Designing a minibinder against dihydrofolate reductase

The target is dihydrofolate reductase from an uncultured bacterium.

Target sequence: MTMISLVAALSANRVIGKDNAMPWHIPEELQLFKSITMGKPIIMGRKTFDAIGRRLLPGRSTIVLTQDQNLHGAGFEIAHSVEEALRLAGDVPEVMVVGGAGIYAQFLPLAHRMYLSFIPQQYDGDAFFPEFAAEEWRKVSEQEHGKFTAVVLEHIQ

Starting binder sequence: DEIDEDAIRALARELFRAVRAEMATGDDSDFKAVVRDHAGLFGGLDVDEVADAFLAQAPDVYPDVDPGDGEPTEEQLDKFVRRLITVLSFQAI

Co-folded model of the target and the binder:
Amino acid sequence: MTMISLVAALSANRVIGKDNAMPWHIPEELQLFKSITMGKPIIMGRKTFDAIGRRLLPGRSTIVLTQDQNLHGAGFEIAHSVEEALRLAGDVPEVMVVGGAGIYAQFLPLAHRMYLSFIPQQYDGDAFFPEFAAEEWRKVSEQEHGKFTAVVLEHIQ
Amino acid sequence: DEIDEDAIRALARELFRAVRAEMATGDDSDFKAVVRDHAGLFGGLDVDEVADAFLAQAPDVYPDVDPGDGEPTEEQLDKFVRRLITVLSFQAI
């Protein structure tokens, strides 16, 4: 059974983006993202893919989940449903869902784990991490990094 | 981090003008030229993919952009700067 994990950084007011861009610049948080995702397939939405310049992240296969039937390209897979995205990820121990807001919302009901970086400041933004029922999740690790706190949550089954 | 804010803002202005020109004409050659001139900053990215990524978001990010000429407003420029920093931030990961 493939573990479905969400990976996100969010502000004190749950912002994950503004104008299809990150509101902050925290290189250490991006290095943590790299270490968490390395060697694993990544699922992202079209807006997130565009936000990173359609960069293909080394060592991590990319699956773009979108309704856009006209998206084409080499080096990544295209899915038009959650089921198709999971099928394209294949028989792997863990698949990493990396945003945006709509993509997090679609995968949250299926997720087994969340890697969340909590940034203590508030930011003006227009994209938010979805609400989730905290009582359904157990904190299994927490690490302070100065500019953010890295938390791993696992779903209580 | 030591981001050169003046340099990033100048590049963002060039890219904004190129996006606006493409929206007016359908010709992305100016945008591609700017990306090529800064290939070191966009390392690991395909020029066509960078252009497509920026142009795909123009209607959503810049809904008040009128095809034509003129300088970006400060708000338009700030949006483009954040977009650019986001793109560049992923270069090392």

All structures and outcomes here are predictions, with no laboratory measurement behind them.

1. K79E is predicted to be neutral, so the starting design remains the incumbent. In binder helix 4, K79 rests against target D19. Glutamate keeps that contact while bringing like charges together, and binder R83 loses its hydrogen bonds to the target backbone. Charge at position 79 seems to matter little.

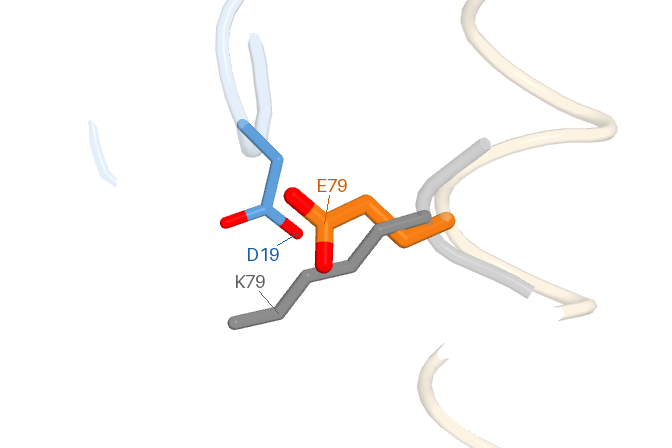
K79E beside target D19, with the old side chain gray, the new one orange and target residues blue. Each close-up shows one of several predicted models, with close polar atoms joined by dashes; a bond that most other predictions lack is treated as absent in the text.

2. E49Y is predicted to be tolerated, without displacing the incumbent. This helix 3 position gives up a salt bridge to target R54, but tyrosine lies against target R54 and F76 and hydrogen-bonds to the backbone of A74. The new contacts may offset the lost ion pair.

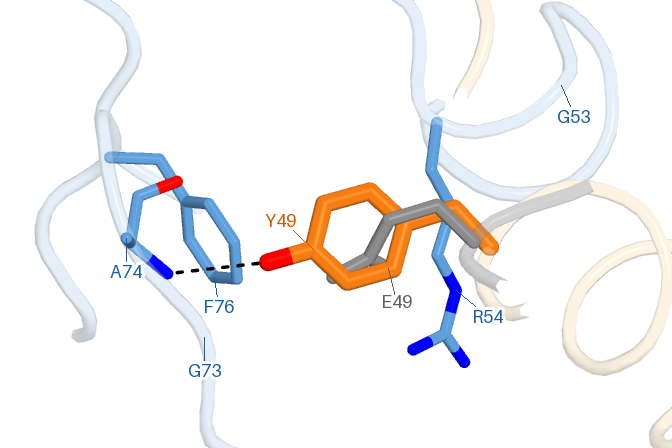
E49Y with target R54, A74 and F76.

3. D52W/S89H/F90A is computed to be strongly unfavorable and is dropped. No reliable pose emerges. In the incumbent, D52 only grazes target R54, S89 hydrogen-bonds to target H25, and F90 nestles among target M22, L30 and I52. Removing that ring from its hydrophobic surroundings is a plausible cause, though the mutations cannot be separated.

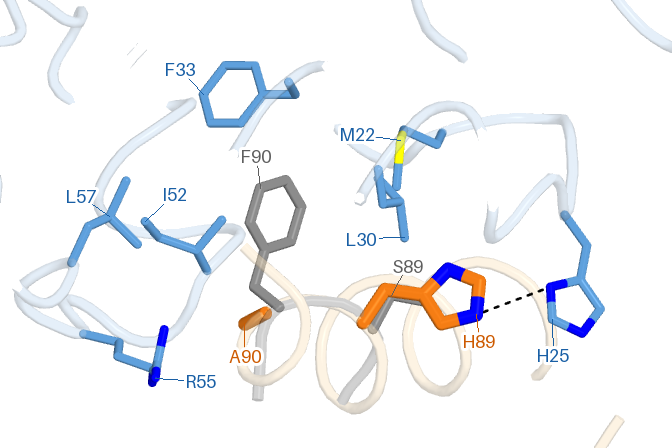
F90A and S89H with target M22, H25, L30 and I52.

4. G44L/E49M/Q57V is inferior by the score and is set aside. Neither L44 nor M49 holds a contact, and the salt bridge to target R54 goes. In the loop after helix 3, valine touches target D50 and R54 but cannot make glutamine's hydrogen bonds to N20 and D50. The added hydrophobic groups apparently gain too little in return.

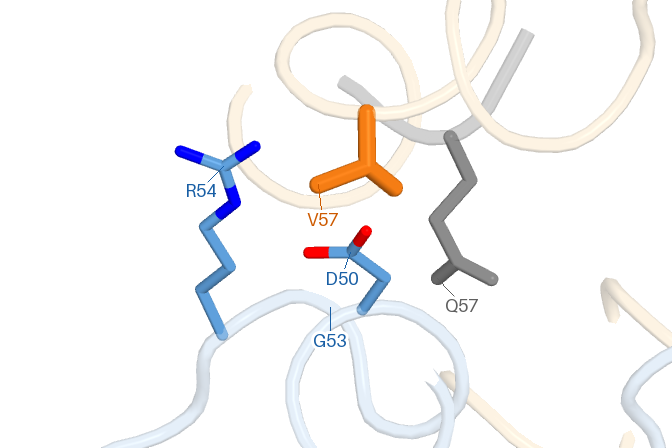
Q57V near target D50 and R54, with the old binder laid onto the new pose.

5. K79Q leaves the score essentially unchanged, and the incumbent stays. Glutamine hydrogen-bonds to target D19, while binder R83 loses its hold on target D50 and A51. Positive, negative and uncharged residues have now fared alike at position 79.

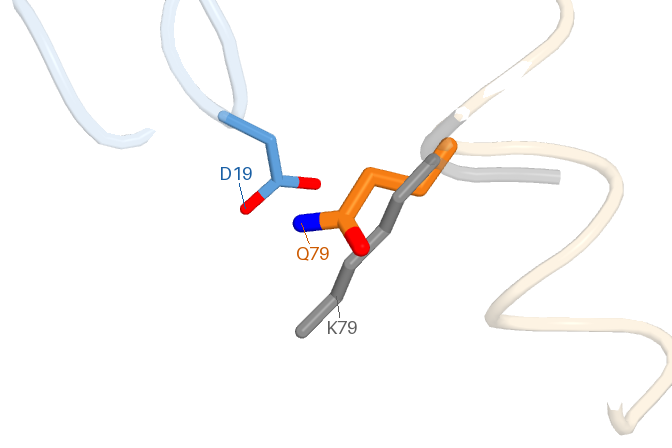
K79Q beside target D19.

6. Q57Y/S89I/A92E is predicted to be severely damaging and is discarded. Y57 finds no stable partner, I89 trades the hydrogen bond to target H25 for packing against M22, H25 and L30, and E92 stays peripheral. The pose moves, and binder E49 loses its salt bridge. The larger side chains may not fit the original arrangement.

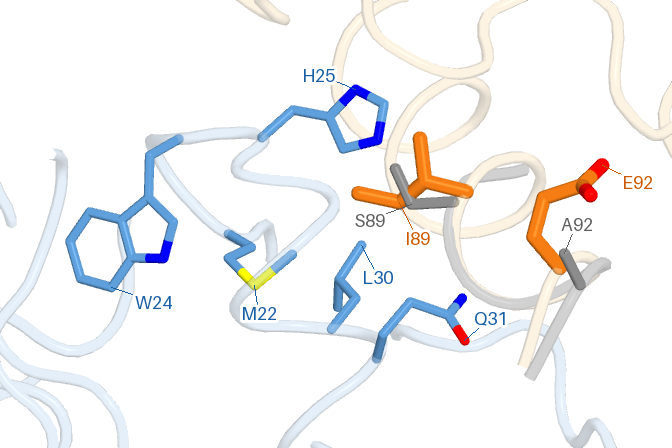
S89I and A92E with target M22, H25, L30 and Q31.

7. For I3V/L45M/Q57L the prediction is deleterious, so the incumbent holds. The original loop residues touch the target at H25, at R55, and at N20 and D50, respectively. No replacement keeps a steady contact, and the binder shifts. Even conservative hydrophobic swaps can accompany a changed pose.

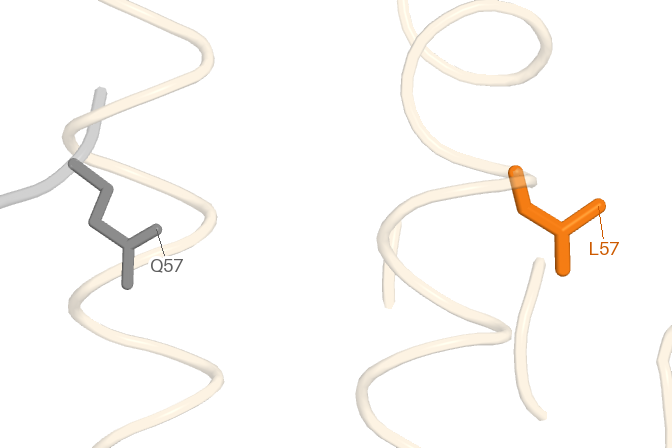
Q57L, with the old binder laid onto the new pose and no target residue near enough to draw.

8. A53V is predicted to be neutral and is not kept. In helix 3, alanine lies against target D50, G53 and R54. Valine retains D50 and R54, while binder Q57 parts from target N20. The extra bulk brings no evident return.

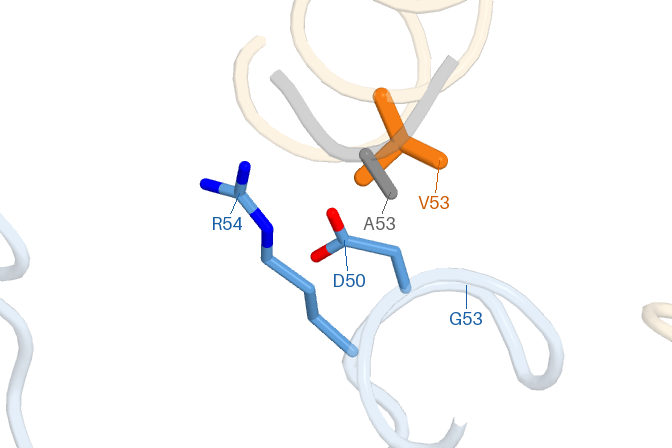
A53V with target D50, G53 and R54.

9. A53G is computed to be favorable and becomes the incumbent. Glycine only brushes target D50 and R54, and the backbone of binder Q91 gains a hydrogen bond to target R55. Removing the methyl group may let the helix settle more comfortably, although valine's tolerance argues against simple crowding.

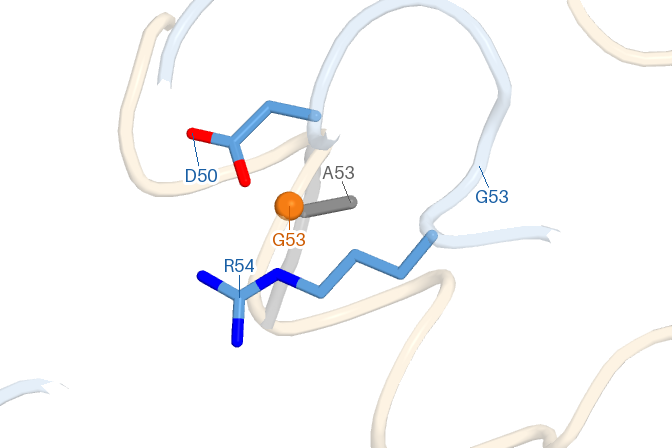
A53G with target D50, G53 and R54.

10. E49A/Q57N is superior by the score, and both mutations are carried forward. Alanine surrenders the salt bridge to target R54, and the shorter asparagine leaves target N20 to skim R46. Elsewhere, binder D52 now meets target R54, and binder F90 reaches target F33. The benefit may come from this resettling, but neither mutation can be credited alone.

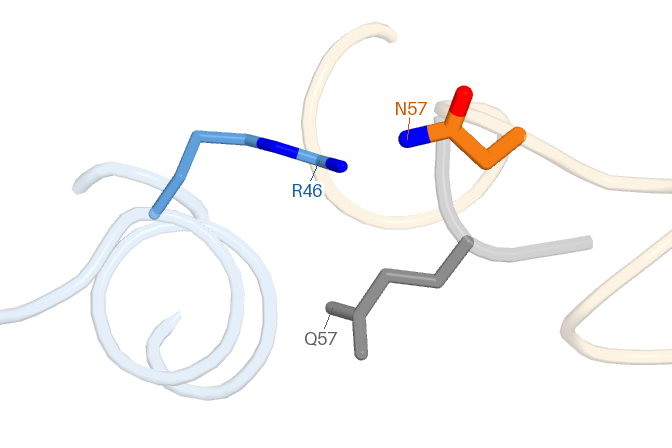
Q57N near target R46, with the old binder laid onto the new pose.

11. V87I is predicted to be tolerated, with no change of incumbent. In helix 4, valine sits against target G53, and isoleucine also reaches target I52. There appears to be room for the extra carbon but no reward for it.

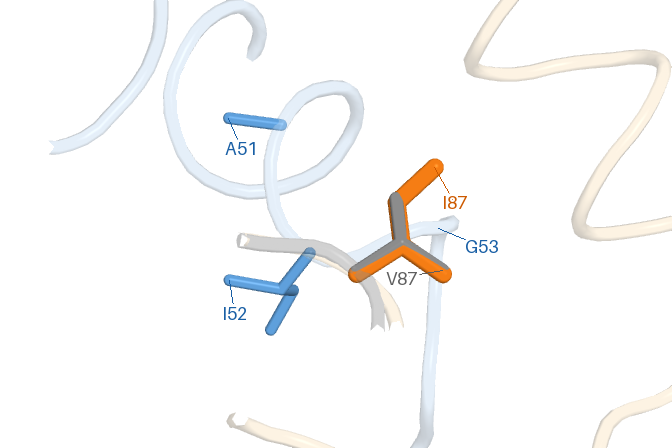
V87I with target A51, I52 and G53.

12. N57L/R83V/V87I is far inferior by the score and is rejected. L57 meets target N20, D50 and A51, V83 gives up arginine's packing against target A21, and I87 adds target I52 and a backbone hydrogen bond to R55. Binder F90 loses target F33. Since V87I alone is neutral, suspicion falls on the hydrophobic replacements at 57 and 83, which face a rather polar surface.

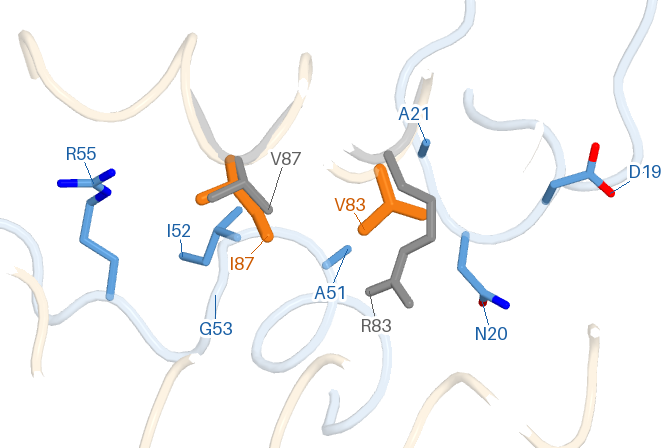
R83V and V87I with target A21, A51, I52 and G53.

13. G53A/N57Q is computed to be highly unfavorable, and the incumbent stands. Both restored starting residues press against target D50, and binder A53 also touches target G53, yet binder F90 again loses target F33. Together with design 9, this suggests that closer packing against D50 is no advantage.

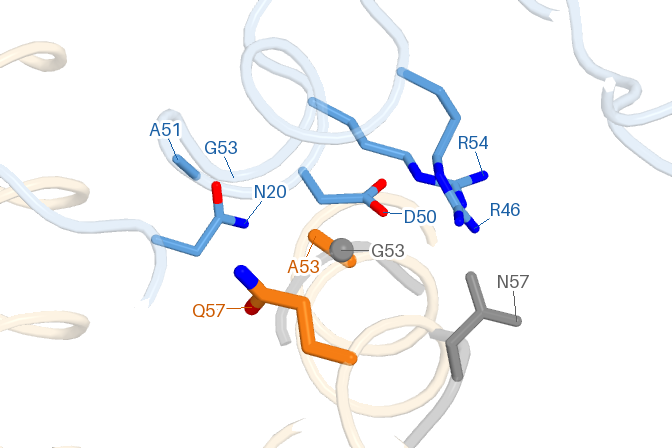
G53A and N57Q with target D50, G53 and R54.

14. A56S/I93V is predicted to be neutral and is not adopted. Where alanine made only glancing contact, serine hydrogen-bonds to target R46 and D50. The terminal valine keeps isoleucine's contacts with target L30, F33, K34 and R60 and adds L57. Binder A92 gains backbone hydrogen bonds, while binder F90 loses target F33. Extra hydrogen bonds need not bring a net gain.

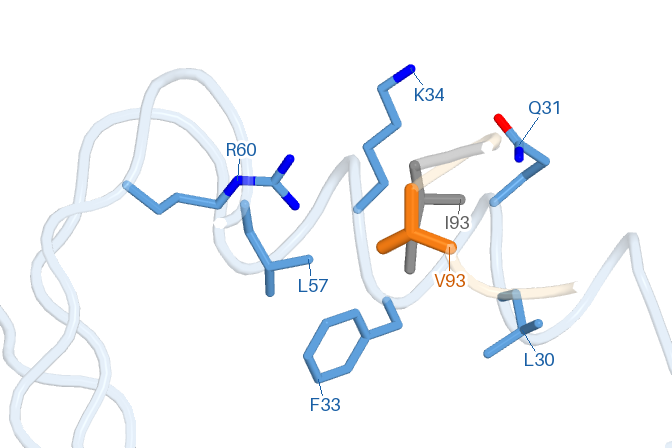
I93V with target L30, F33, K34, L57 and R60.

15. I3F/E14R/I93V is predicted to be beneficial, and all three mutations enter the incumbent. Phenylalanine replaces isoleucine against target H25, where an aromatic ring could suit the imidazole. Position 14, in helix 1, has no lasting target contact before or after. V93 again adds target L57, and binder F90 loses target F33. Design 14 shows no gain with V93, which points tentatively to the other mutations; the contacts do not settle it.

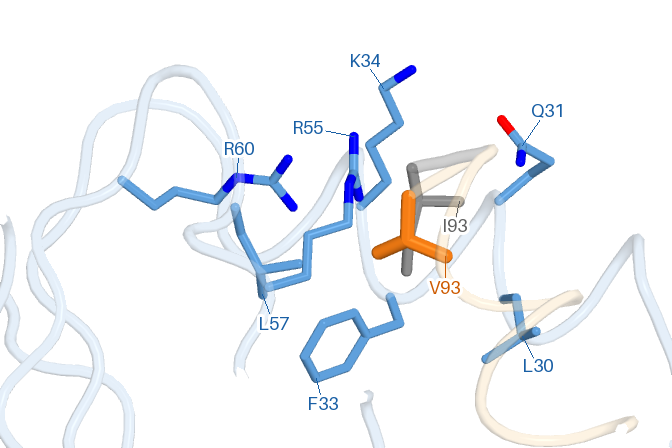
I93V with target L30, F33, K34, L57 and R60.

16. A49R/R83E/V87A is predicted to be strongly deleterious and is not retained. R49 finds no steady partner, E83 puts negative charge near target D19, and A87 loses valine's snug contact with target G53. Binder L45 and D52 also detach from target R55 and R54. Charge repulsion and lost packing may both contribute.

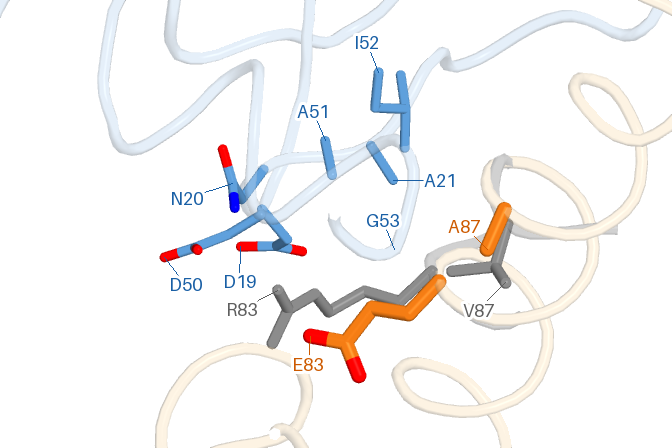
R83E and V87A with target D19, A51, I52 and G53.

Design 15 is the best overall. It carries I3F/E14R/E49A/A53G/Q57N/I93V and is far superior to the start by the score, with a confidently predicted interface.

Final binder sequence: DEFDEDAIRALARRLFRAVRAEMATGDDSDFKAVVRDHAGLFGGLDVDAVADGFLANAPDVYPDVDPGDGEPTEEQLDKFVRRLITVLSFQAV

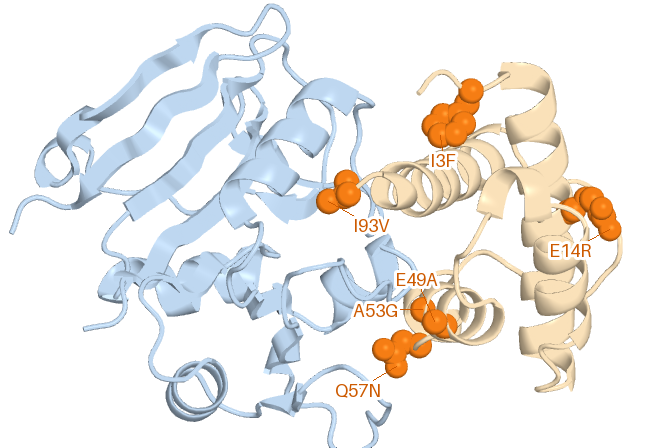
The final complex, with the target pale blue, the binder pale orange and side chains that differ from the start as orange spheres.

The predictions favor an interface carried by binder helix 4 and the C-terminus. Hydrophobic F90 and V93 cover target M22, L30, F33, I52 and L57, while the binder backbone hydrogen-bonds to target Q31, K34, R55 and R60. Binder R82 pairs with target D19, T86 hydrogen-bonds to the backbone of target M22, and valine or isoleucine at 87 covers target G53. Target H25 is met by a small polar S89 and hydrophobic F3 and I85. Several of these residues were never varied alone, so their importance is inferred from the model.

Around helix 3, the predictions favor modest side chains: glycine at 53, and alanine at 49 together with asparagine at 57, leaving binder D52 and L45 against target R54 and R55. Position 79 is permissive. The changes to avoid, each seen only in combinations, are hydrophobic residues at 57, replacing R83 or S89, and trimming V87 or F90 to alanine.